The target is a Colicin D immunity protein domain-containing protein from Mycobacteriales.

Target sequence (possibly a single domain): MMADGRADVSRMLAVYEPLLRAFVSGELSADNFEAAYLAKFKQDRSQVPGPEFEVLDGLFADVDDYVADAVLRERAGGLDAEQLRDRARAAYTRLYESRPGPGRV

Starting nanobody, numbered sequentially along the chain: QVQLQESGGGLVQAGDSLRLSCAASGRTSGVHAMGWFRQAPGKEREFVAGIHLFASVTHYADFVKGRFTISRDNVKNTVYLQMNSLKPEDTAVYYCAAYRTFPSRLSGSSYGYWGQGTQVTVSS

Computed backbone of the complex, before any changes:
């Protein structure tokens, strides 16, 4: 019997794809992405451990590091909007644009 | 910058239960996951259990086999390890760890904070 974990991973990834795509494409501002991603990540009950969750969790940490106010960011550190979009693009590529491997596993 | 304080260790007999606690204090805003490791004399530190503080994700080492349960109290910034059906081979120093991100592999190469450890001794 095929492991249900692969289907669970696919369901989890489908939850995030539209939001990441909208931010990476420029349809969402960083502020709107921050609010939406934090809410979705904390409310999502489809999360399963594994390499895919690690990417989503890493992006959660990056969103938590985002600081919109340039004066505050200069003093306290953090990501600006362009840096956050770059992190989201890397996550999107890894989760949704990866090449199939031999045998599709 | 993050202080981790373990408690709840002690000397018990095989078959007994213990509950370990780990309270996080200091600058905890960047802590998104916590977990437990253990180290027996002469052995390498090994992962026991981990929990994400903001997601519905936990992970257990295979040797746990349902005997241990990790849980959290975000109001108190505390995680717990309930250890049931203890065996002499569970004897170790148990360390709490805190992480920025939830590790899927539990080597010590993740950046994080560590507590000082609490001794658990299980006699036969």
């Amino acid at each position: 019997m095929m492991a249900d974990g692969r289907a669970d991973v696919s369901r989890m990834l489908a939850v995030y794809e539209p939001l990441l795509r909208a931010f990476v494409s420029g349809e969402l501002s960083a502020d709107n992405f921050e609010a939406a991603y934090l809410a979705k990540f904390k409310q999502d009950r489809s999360q399963v451990p594994g390499p895919e969750f690690e990417v989503l969790d890493g992006l959660f940490a990056d969103v938590d590091d985002y600081v919109a106010d340039a004066v505050l960011r200069e003093r306290a550190g953090g990501l600006d909007a362009e840096q956050l979009r770059d992190r989201a693009r890397a996550a999107y590529t890894r989760l949704y644009e990866s090449r199939p491997g031999p045998g599709r596993v | 910058q993050v202080q981790l304080q373990e408690s709840g260790g002690g000397l018990v007999q095989a078959g007994d239960s213990l509950r370990l606690s780990c309270a996080a204090s200091g600058r905890t805003s960047g802590v998104h996951a916590m977990g437990w490791f253990r180290q027996a004399p002469g052995k390498e530190r090994e992962f026991v259990a981990g929990i994400h503080l903001f997601a519905s994700v936990t992970h257990y080492a295979d040797f746990v086999k349902g005997r241990f349960t990790i849980s959290r109290d975000n109001v108190k910034n505390t995680v717990y390890l309930q250890m049931n059906s203890l065996k002499p081979e569970d004897t170790a120093v148990y360390y709490c760890a805190a992480y920025r991100t939830f590790p899927s592999r539990l080597s010590g190469s993740s950046y994080g904070y560590w507590g000082q450890g609490t001794q658990v001794t299980v006699s036969s």

All structures and binding outcomes here were computed, and none was measured.

With the swaps S29G and S104D together, the complex was predicted to be far less stable than with the starting nanobody, the first reference. The binder's S29 had only grazed target D64, while S104, in CDR3, had packed against and hydrogen-bonded to target E54. Aspartate beside that glutamate could be repelled, but the variant had no reliable pose to inspect, and neither swap could be blamed alone.

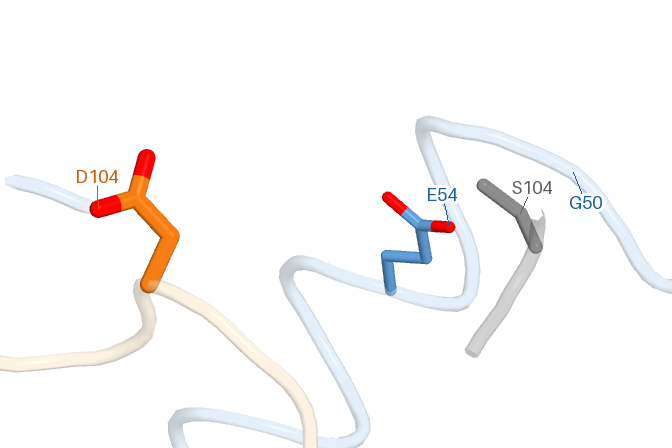
S104D near target G50 and E54, with the variant laid onto the earlier pose, the old side chain gray, the new one orange and target residues blue. Here and below, any dashes link polar atoms that lie close in one sampled model; the discussion ignores those that don't recur across predictions.

As a variant of the reference, H59I was a stronger predicted binder and became the new reference. Neither histidine nor isoleucine at this CDR2 position touched the target consistently, so the contacts did not explain the gain.

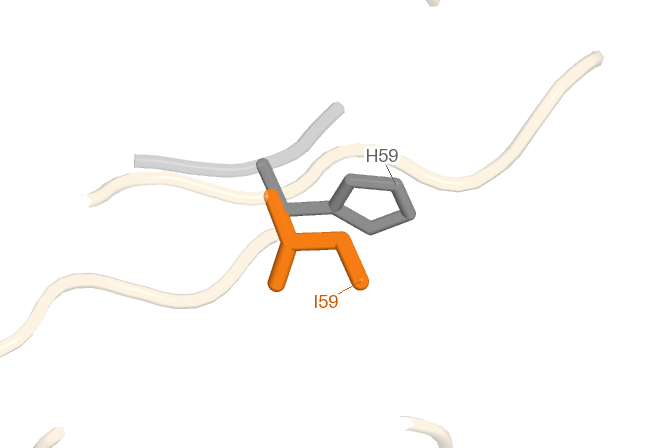
H59I, with no target residue close enough to be drawn.

The form carrying V57F and F102I gripped the target much less tightly in the model and was dropped. In CDR2, the binder's V57 had rested against target Q47, P49 and F53; phenylalanine traded Q47 for V48. In CDR3, I102 kept the backbone hydrogen bond to target D57 but gave up packing on F53. Binder T101 gained contact with D57, while binder H52 and A55 came off F53 and S56 lost its backbone bond to Q47. A bulky ring at 57 may have pried CDR2 away, though this pair could not separate the swaps.

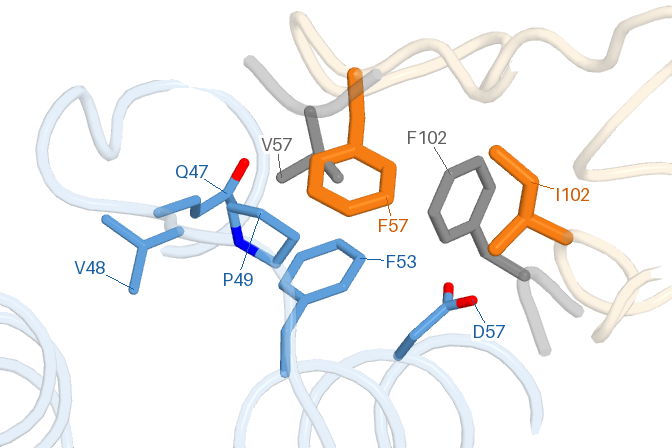
V57F and F102I with target Q47, V48, P49, F53 and D57.

Once the binder acquired F102R, the predicted complex was far less stable. Arginine left target F53 and D57, instead packing on A61 and forming a salt bridge with D62, close to the like charge of target R87. Binder H52 gained packing on D57, but H32 lost its hold on target D64, and binder R100 stopped packing on A61. The new salt bridge apparently could not repay the loss of a hydrophobic contact and the disturbance around it.

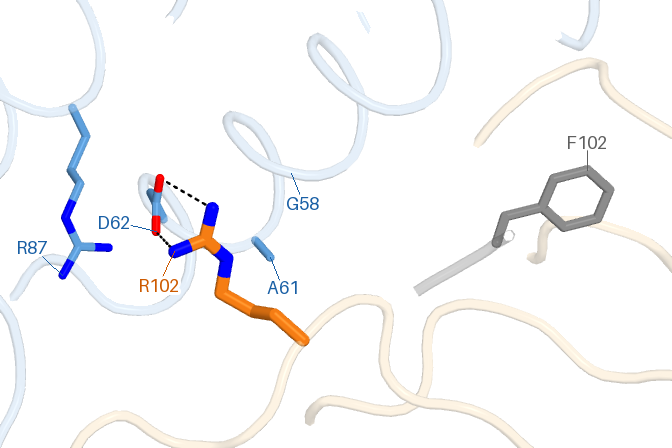
F102R with target G58, A61, D62 and R87, the old binder laid onto the new pose.

The P103V variant was predicted to bind about as well as the reference and was not kept. Proline and valine both merely brushed target E54. The neighboring binder residue S104 lost its hydrogen bond to E54, which suggested that this bond contributed little.

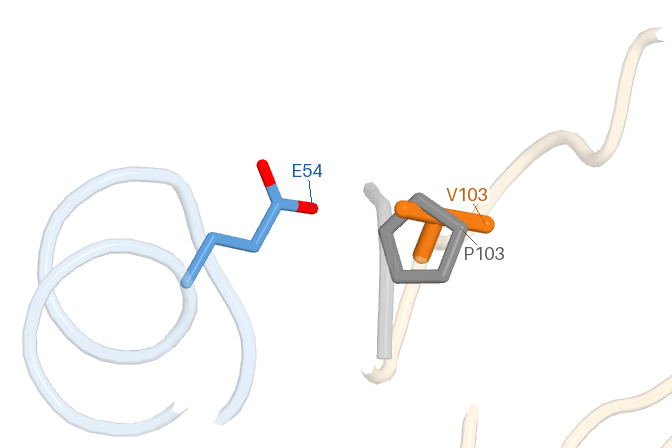
P103V beside target E54.

The form combining F102I and P103S had a tighter computed grip and became the reference. This time I102 preserved both the packing on target F53 and the backbone bond to D57. S103 packed against target E54, which proline had scarcely reached, and binder S104 again lost its bond to E54. Replacing a rigid proline may have let the loop settle, but neither swap was tested alone. Since I102 was acceptable here, suspicion for the earlier pair's loss shifted toward V57F.

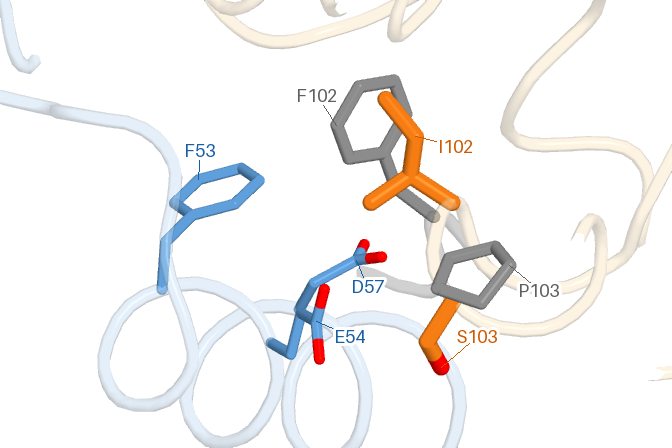
F102I and P103S with target F53, E54 and D57.

With F54L, the modelled complex became much less stable. The binder's F54, in CDR2, had lain against target K42 and F60, whereas leucine reached only F60. Binder H52 also came off F60, and I59 lost a contact with target P49 that it had by then acquired. Hydrophobicity alone seemed insufficient: a broad, flat ring can cover both a lysine's carbon chain and a neighboring aromatic residue.

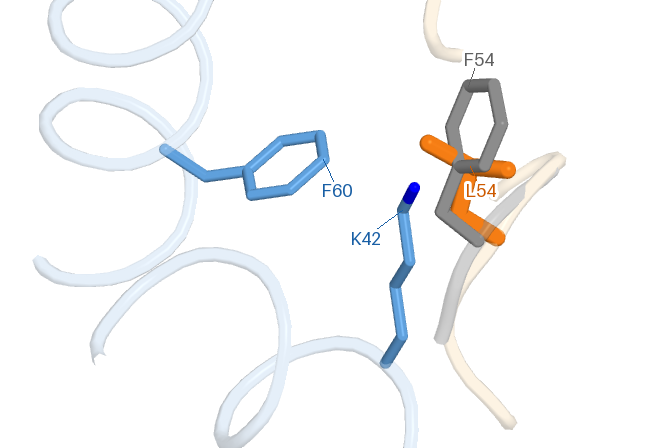
F54L with target K42 and F60.

As a variant of the reference, V57Y was a far weaker predicted binder. Tyrosine still packed on target P49 and F53 but lost Q47, and binder I59 slipped off P49. Both aromatic replacements at 57 had now given up Q47 and fared badly, suggesting that the space between this target loop and the helix bearing F53 suited a compact side chain.

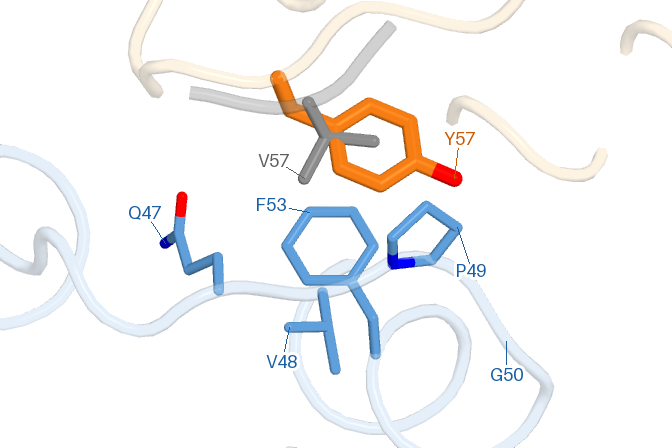
V57Y with target Q47, V48, P49, G50 and F53.

The T101K form held the target much less tightly in the prediction. Like threonine, lysine at this CDR3 position only skimmed target D57, G58 and A61, so the added positive charge found no salt bridge on an acidic surface. The adjacent binder R100 lost its bridge to target D62. Lysine may have disturbed the loop, but the contacts hardly accounted for so large a drop.

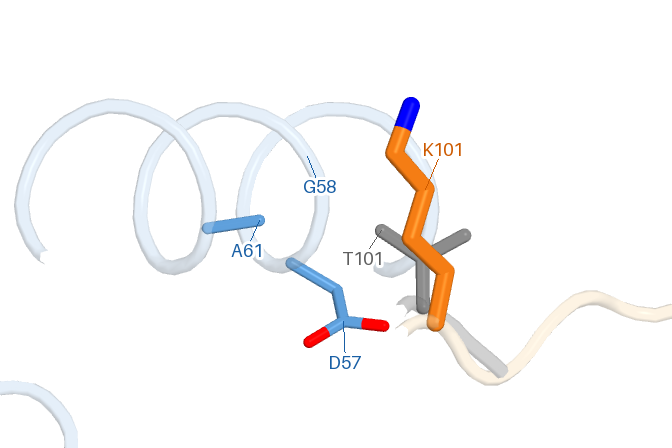
T101K near target D57, G58 and A61.

When the binder took on R100K, the complex was predicted to be less stable. Arginine had packed on target A61 and bridged to D62 and D65. Lysine kept A61 and D65 and avoided arginine's closeness to the positive target R87, but lost D62. Charge alone was apparently not enough, perhaps because arginine's wide guanidinium group can engage several carboxylates more readily than lysine's amine.

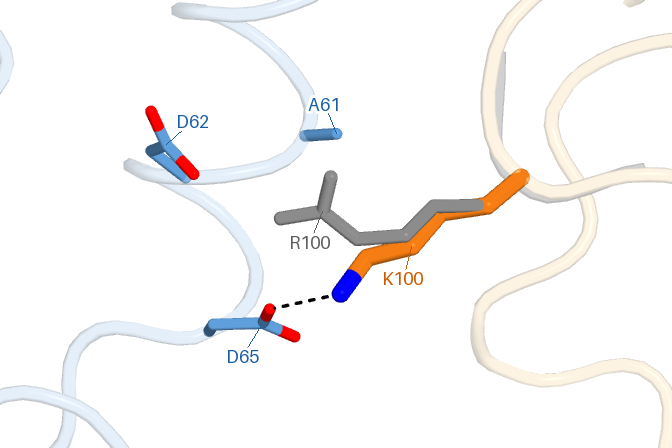
R100K with target A61, D62 and D65.

The A33V variant was a stronger binder in the model and took over as the reference. Neither residue at this CDR1 position made steady contact with the target. Elsewhere, binder R100 exchanged its salt bridge with target D62 for one with D64, and I102 gained packing on target E54. The larger valine may have acted indirectly, adjusting how CDR3 sat. The D62 bridge itself appeared to be replaceable.

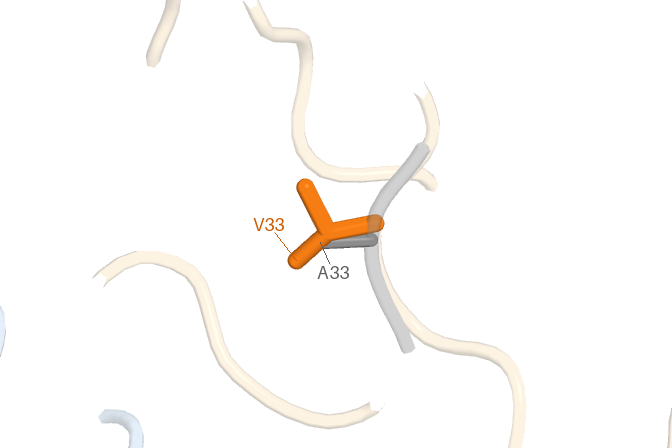
A33V, with no target residue near enough to be shown.

The S104R form had a looser predicted grip. The binder's S104 no longer had a steady target contact, and arginine only brushed target E54 without forming a salt bridge. Binder T101 gained packing on target D57, but I102 and S103 both came off E54. The long side chain seemed to shift the loop without earning a useful interaction of its own.

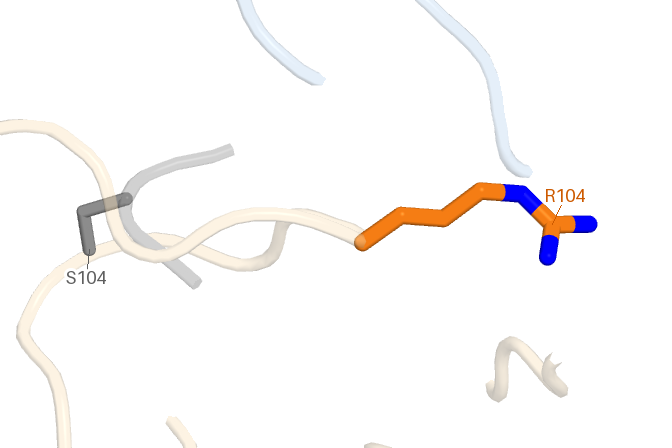
S104R, with the old binder laid onto the new pose and no target residue close enough to be drawn.

With R100Y, the computed complex was far less stable. The binder's arginine had packed on target A61, hydrogen-bonded to its backbone and formed salt bridges with D64 and D65. Tyrosine made no steady contact at all, and binder I102 and S103 lost their packing on target E54. An uncharged ring probably had little to offer this acidic stretch of helix.

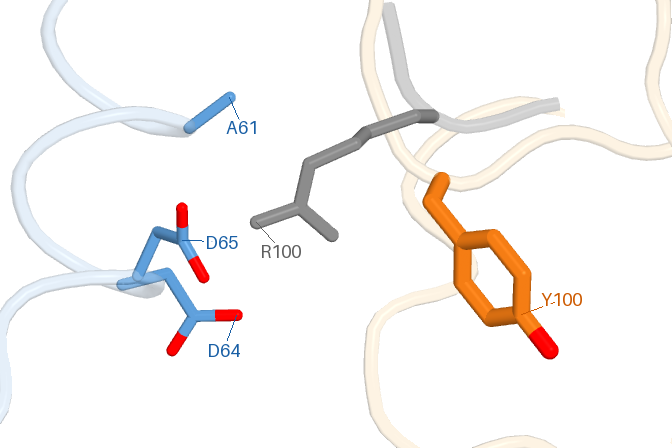
R100Y with target A61, D64 and D65.

As a variant of the reference, R105M was predicted to bind more strongly and was carried forward. The binder's R105, in CDR3, had formed a salt bridge with target E54; methionine had no consistent contact, and binder I102 also stopped packing on E54. These losses did not explain the gain. An exposed salt bridge can be worth little, however, because both partners must give up water and freedom of movement to form it.

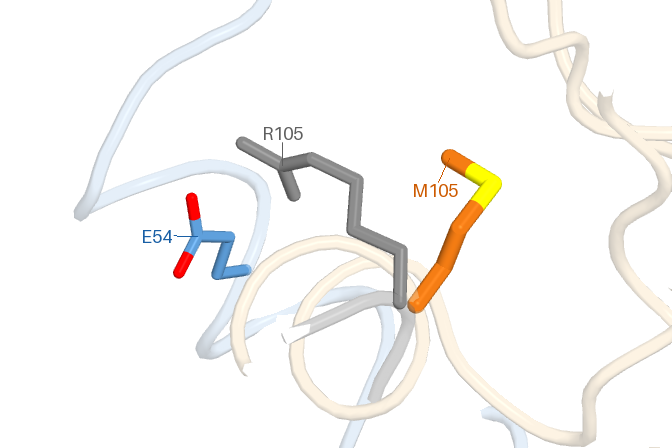
R105M near target E54.

The I102V form gripped about as tightly in the model, and the reference kept isoleucine. The shorter valine packed on target E54 instead of F53 and preserved the backbone hydrogen bond to D57. That bond needs no particular side chain, which may explain why a small hydrophobic residue sufficed, whereas arginine had drawn this position elsewhere.

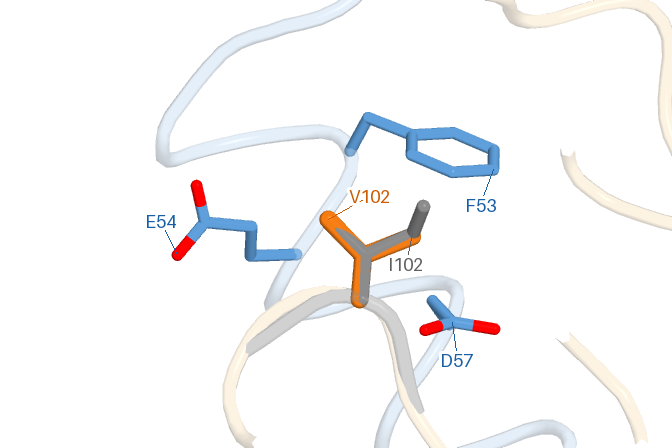
I102V with target F53, E54 and D57.

When the binder acquired R100F, the predicted complex was less stable. Phenylalanine still packed on target A61 but lost the hydrogen bond to its backbone, the packing on D64 and the salt bridges to D64 and D65. Binder I102 gained packing on target D57. Retaining A61 may have made the drop milder than tyrosine's, although the references differed. Lysine and both rings had fallen short, pointing to arginine's combination of charge, reach and hydrogen bonding.

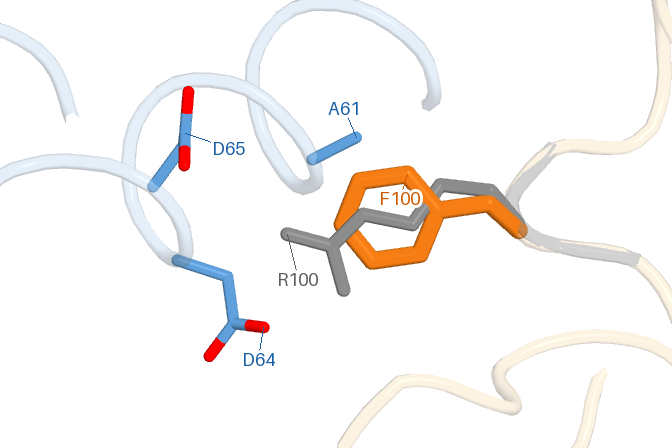
R100F with target A61, D64 and D65.

The S56H variant was about equal to the reference in predicted binding and was not adopted. In CDR2, the binder's serine had hydrogen-bonded to target R45. Histidine packed on R45 and bonded to the backbone of target D44 instead, while binder I102 regained contact with target E54. Both residues kept the backbone bond to target Q47, so this loop seemed to accept different polar side chains with that bond in place.

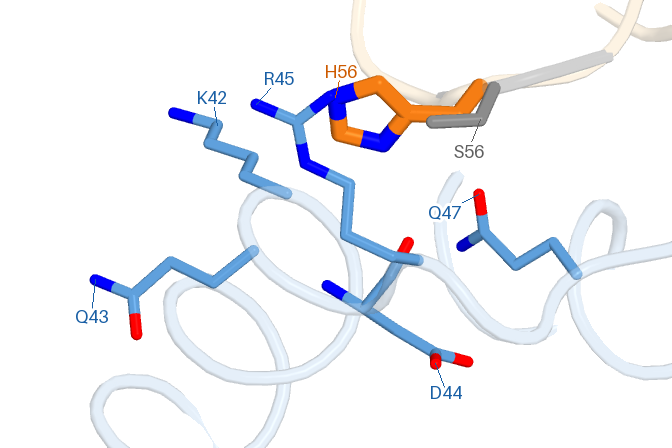
S56H with target K42, Q43, D44, R45 and Q47.

The I102L form had much the same computed grip, leaving the reference unchanged. Leucine reproduced isoleucine's packing on target F53 and its backbone bond to D57. The position appeared indifferent to where the hydrophobic side chain branched.

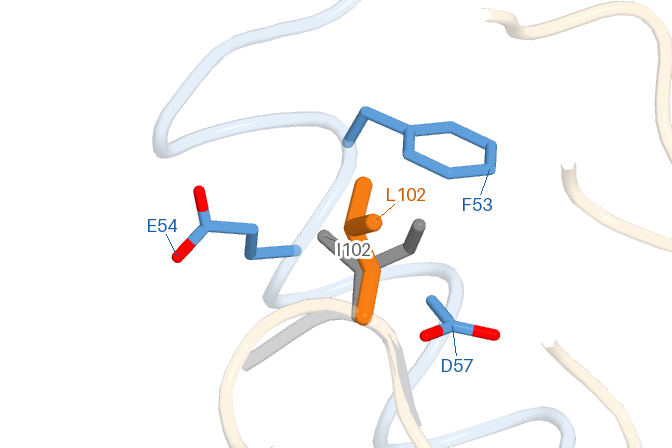
I102L with target F53, E54 and D57.

The best design overall carried A33V, H59I, F102I, P103S and R105M. It was predicted to bind far better than the starting nanobody, with a confidently modelled interface.

Final sequence: QVQLQESGGGLVQAGDSLRLSCAASGRTSGVHVMGWFRQAPGKEREFVAGIHLFASVTIYADFVKGRFTISRDNVKNTVYLQMNSLKPEDTAVYYCAAYRTISSMLSGSSYGYWGQGTQVTVSS

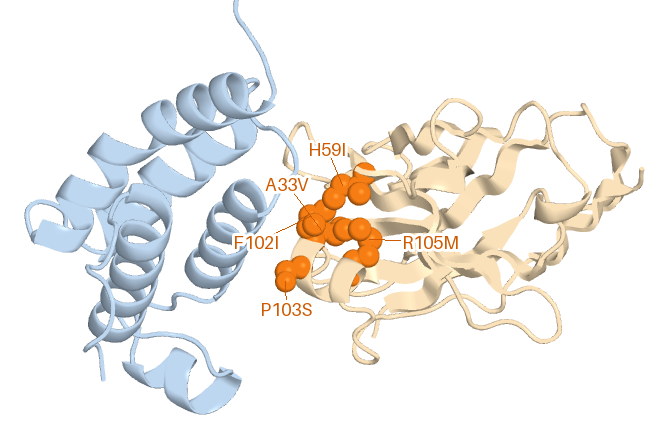
The whole final complex, with the target pale blue, the binder pale orange and side chains that differ from the start as orange spheres.

Taken together, the predictions favored a binder that covered the target's aromatic patch of F41, F53 and F60 and met the neighboring acidic residues with well-placed polar groups. In CDR2, binder H52 packed on that patch and hydrogen-bonded to target D57, with A55 against F41 and F53. In CDR1, H32 packed on target F60, A61 and D64 and bonded to D64. These binder residues were never swapped, so their importance was inferred from contacts alone.

Among the tested binder positions, the predictions favored an aromatic ring at 54 to span target K42 and F60, a compact valine at 57 against Q47, P49 and F53, and arginine at 100 for A61, D64 and D65. Position 102 accepted isoleucine, leucine or valine, and 56 accepted serine or histidine, each keeping its backbone bond to the target. At the margins, hydrophobic residues were favored at 33, 59 and 105, perhaps for indirect reasons, and serine at 103 was favored together with I102.

The predictions disfavored aromatic bulk at binder position 57, leucine at 54, every tested replacement of R100 and possibly an acid at 104. They also disfavored new positive charges at 101, 102 and 104: although this face of the target was acidic, charge appeared to help only where it fitted closely, as it did at R100.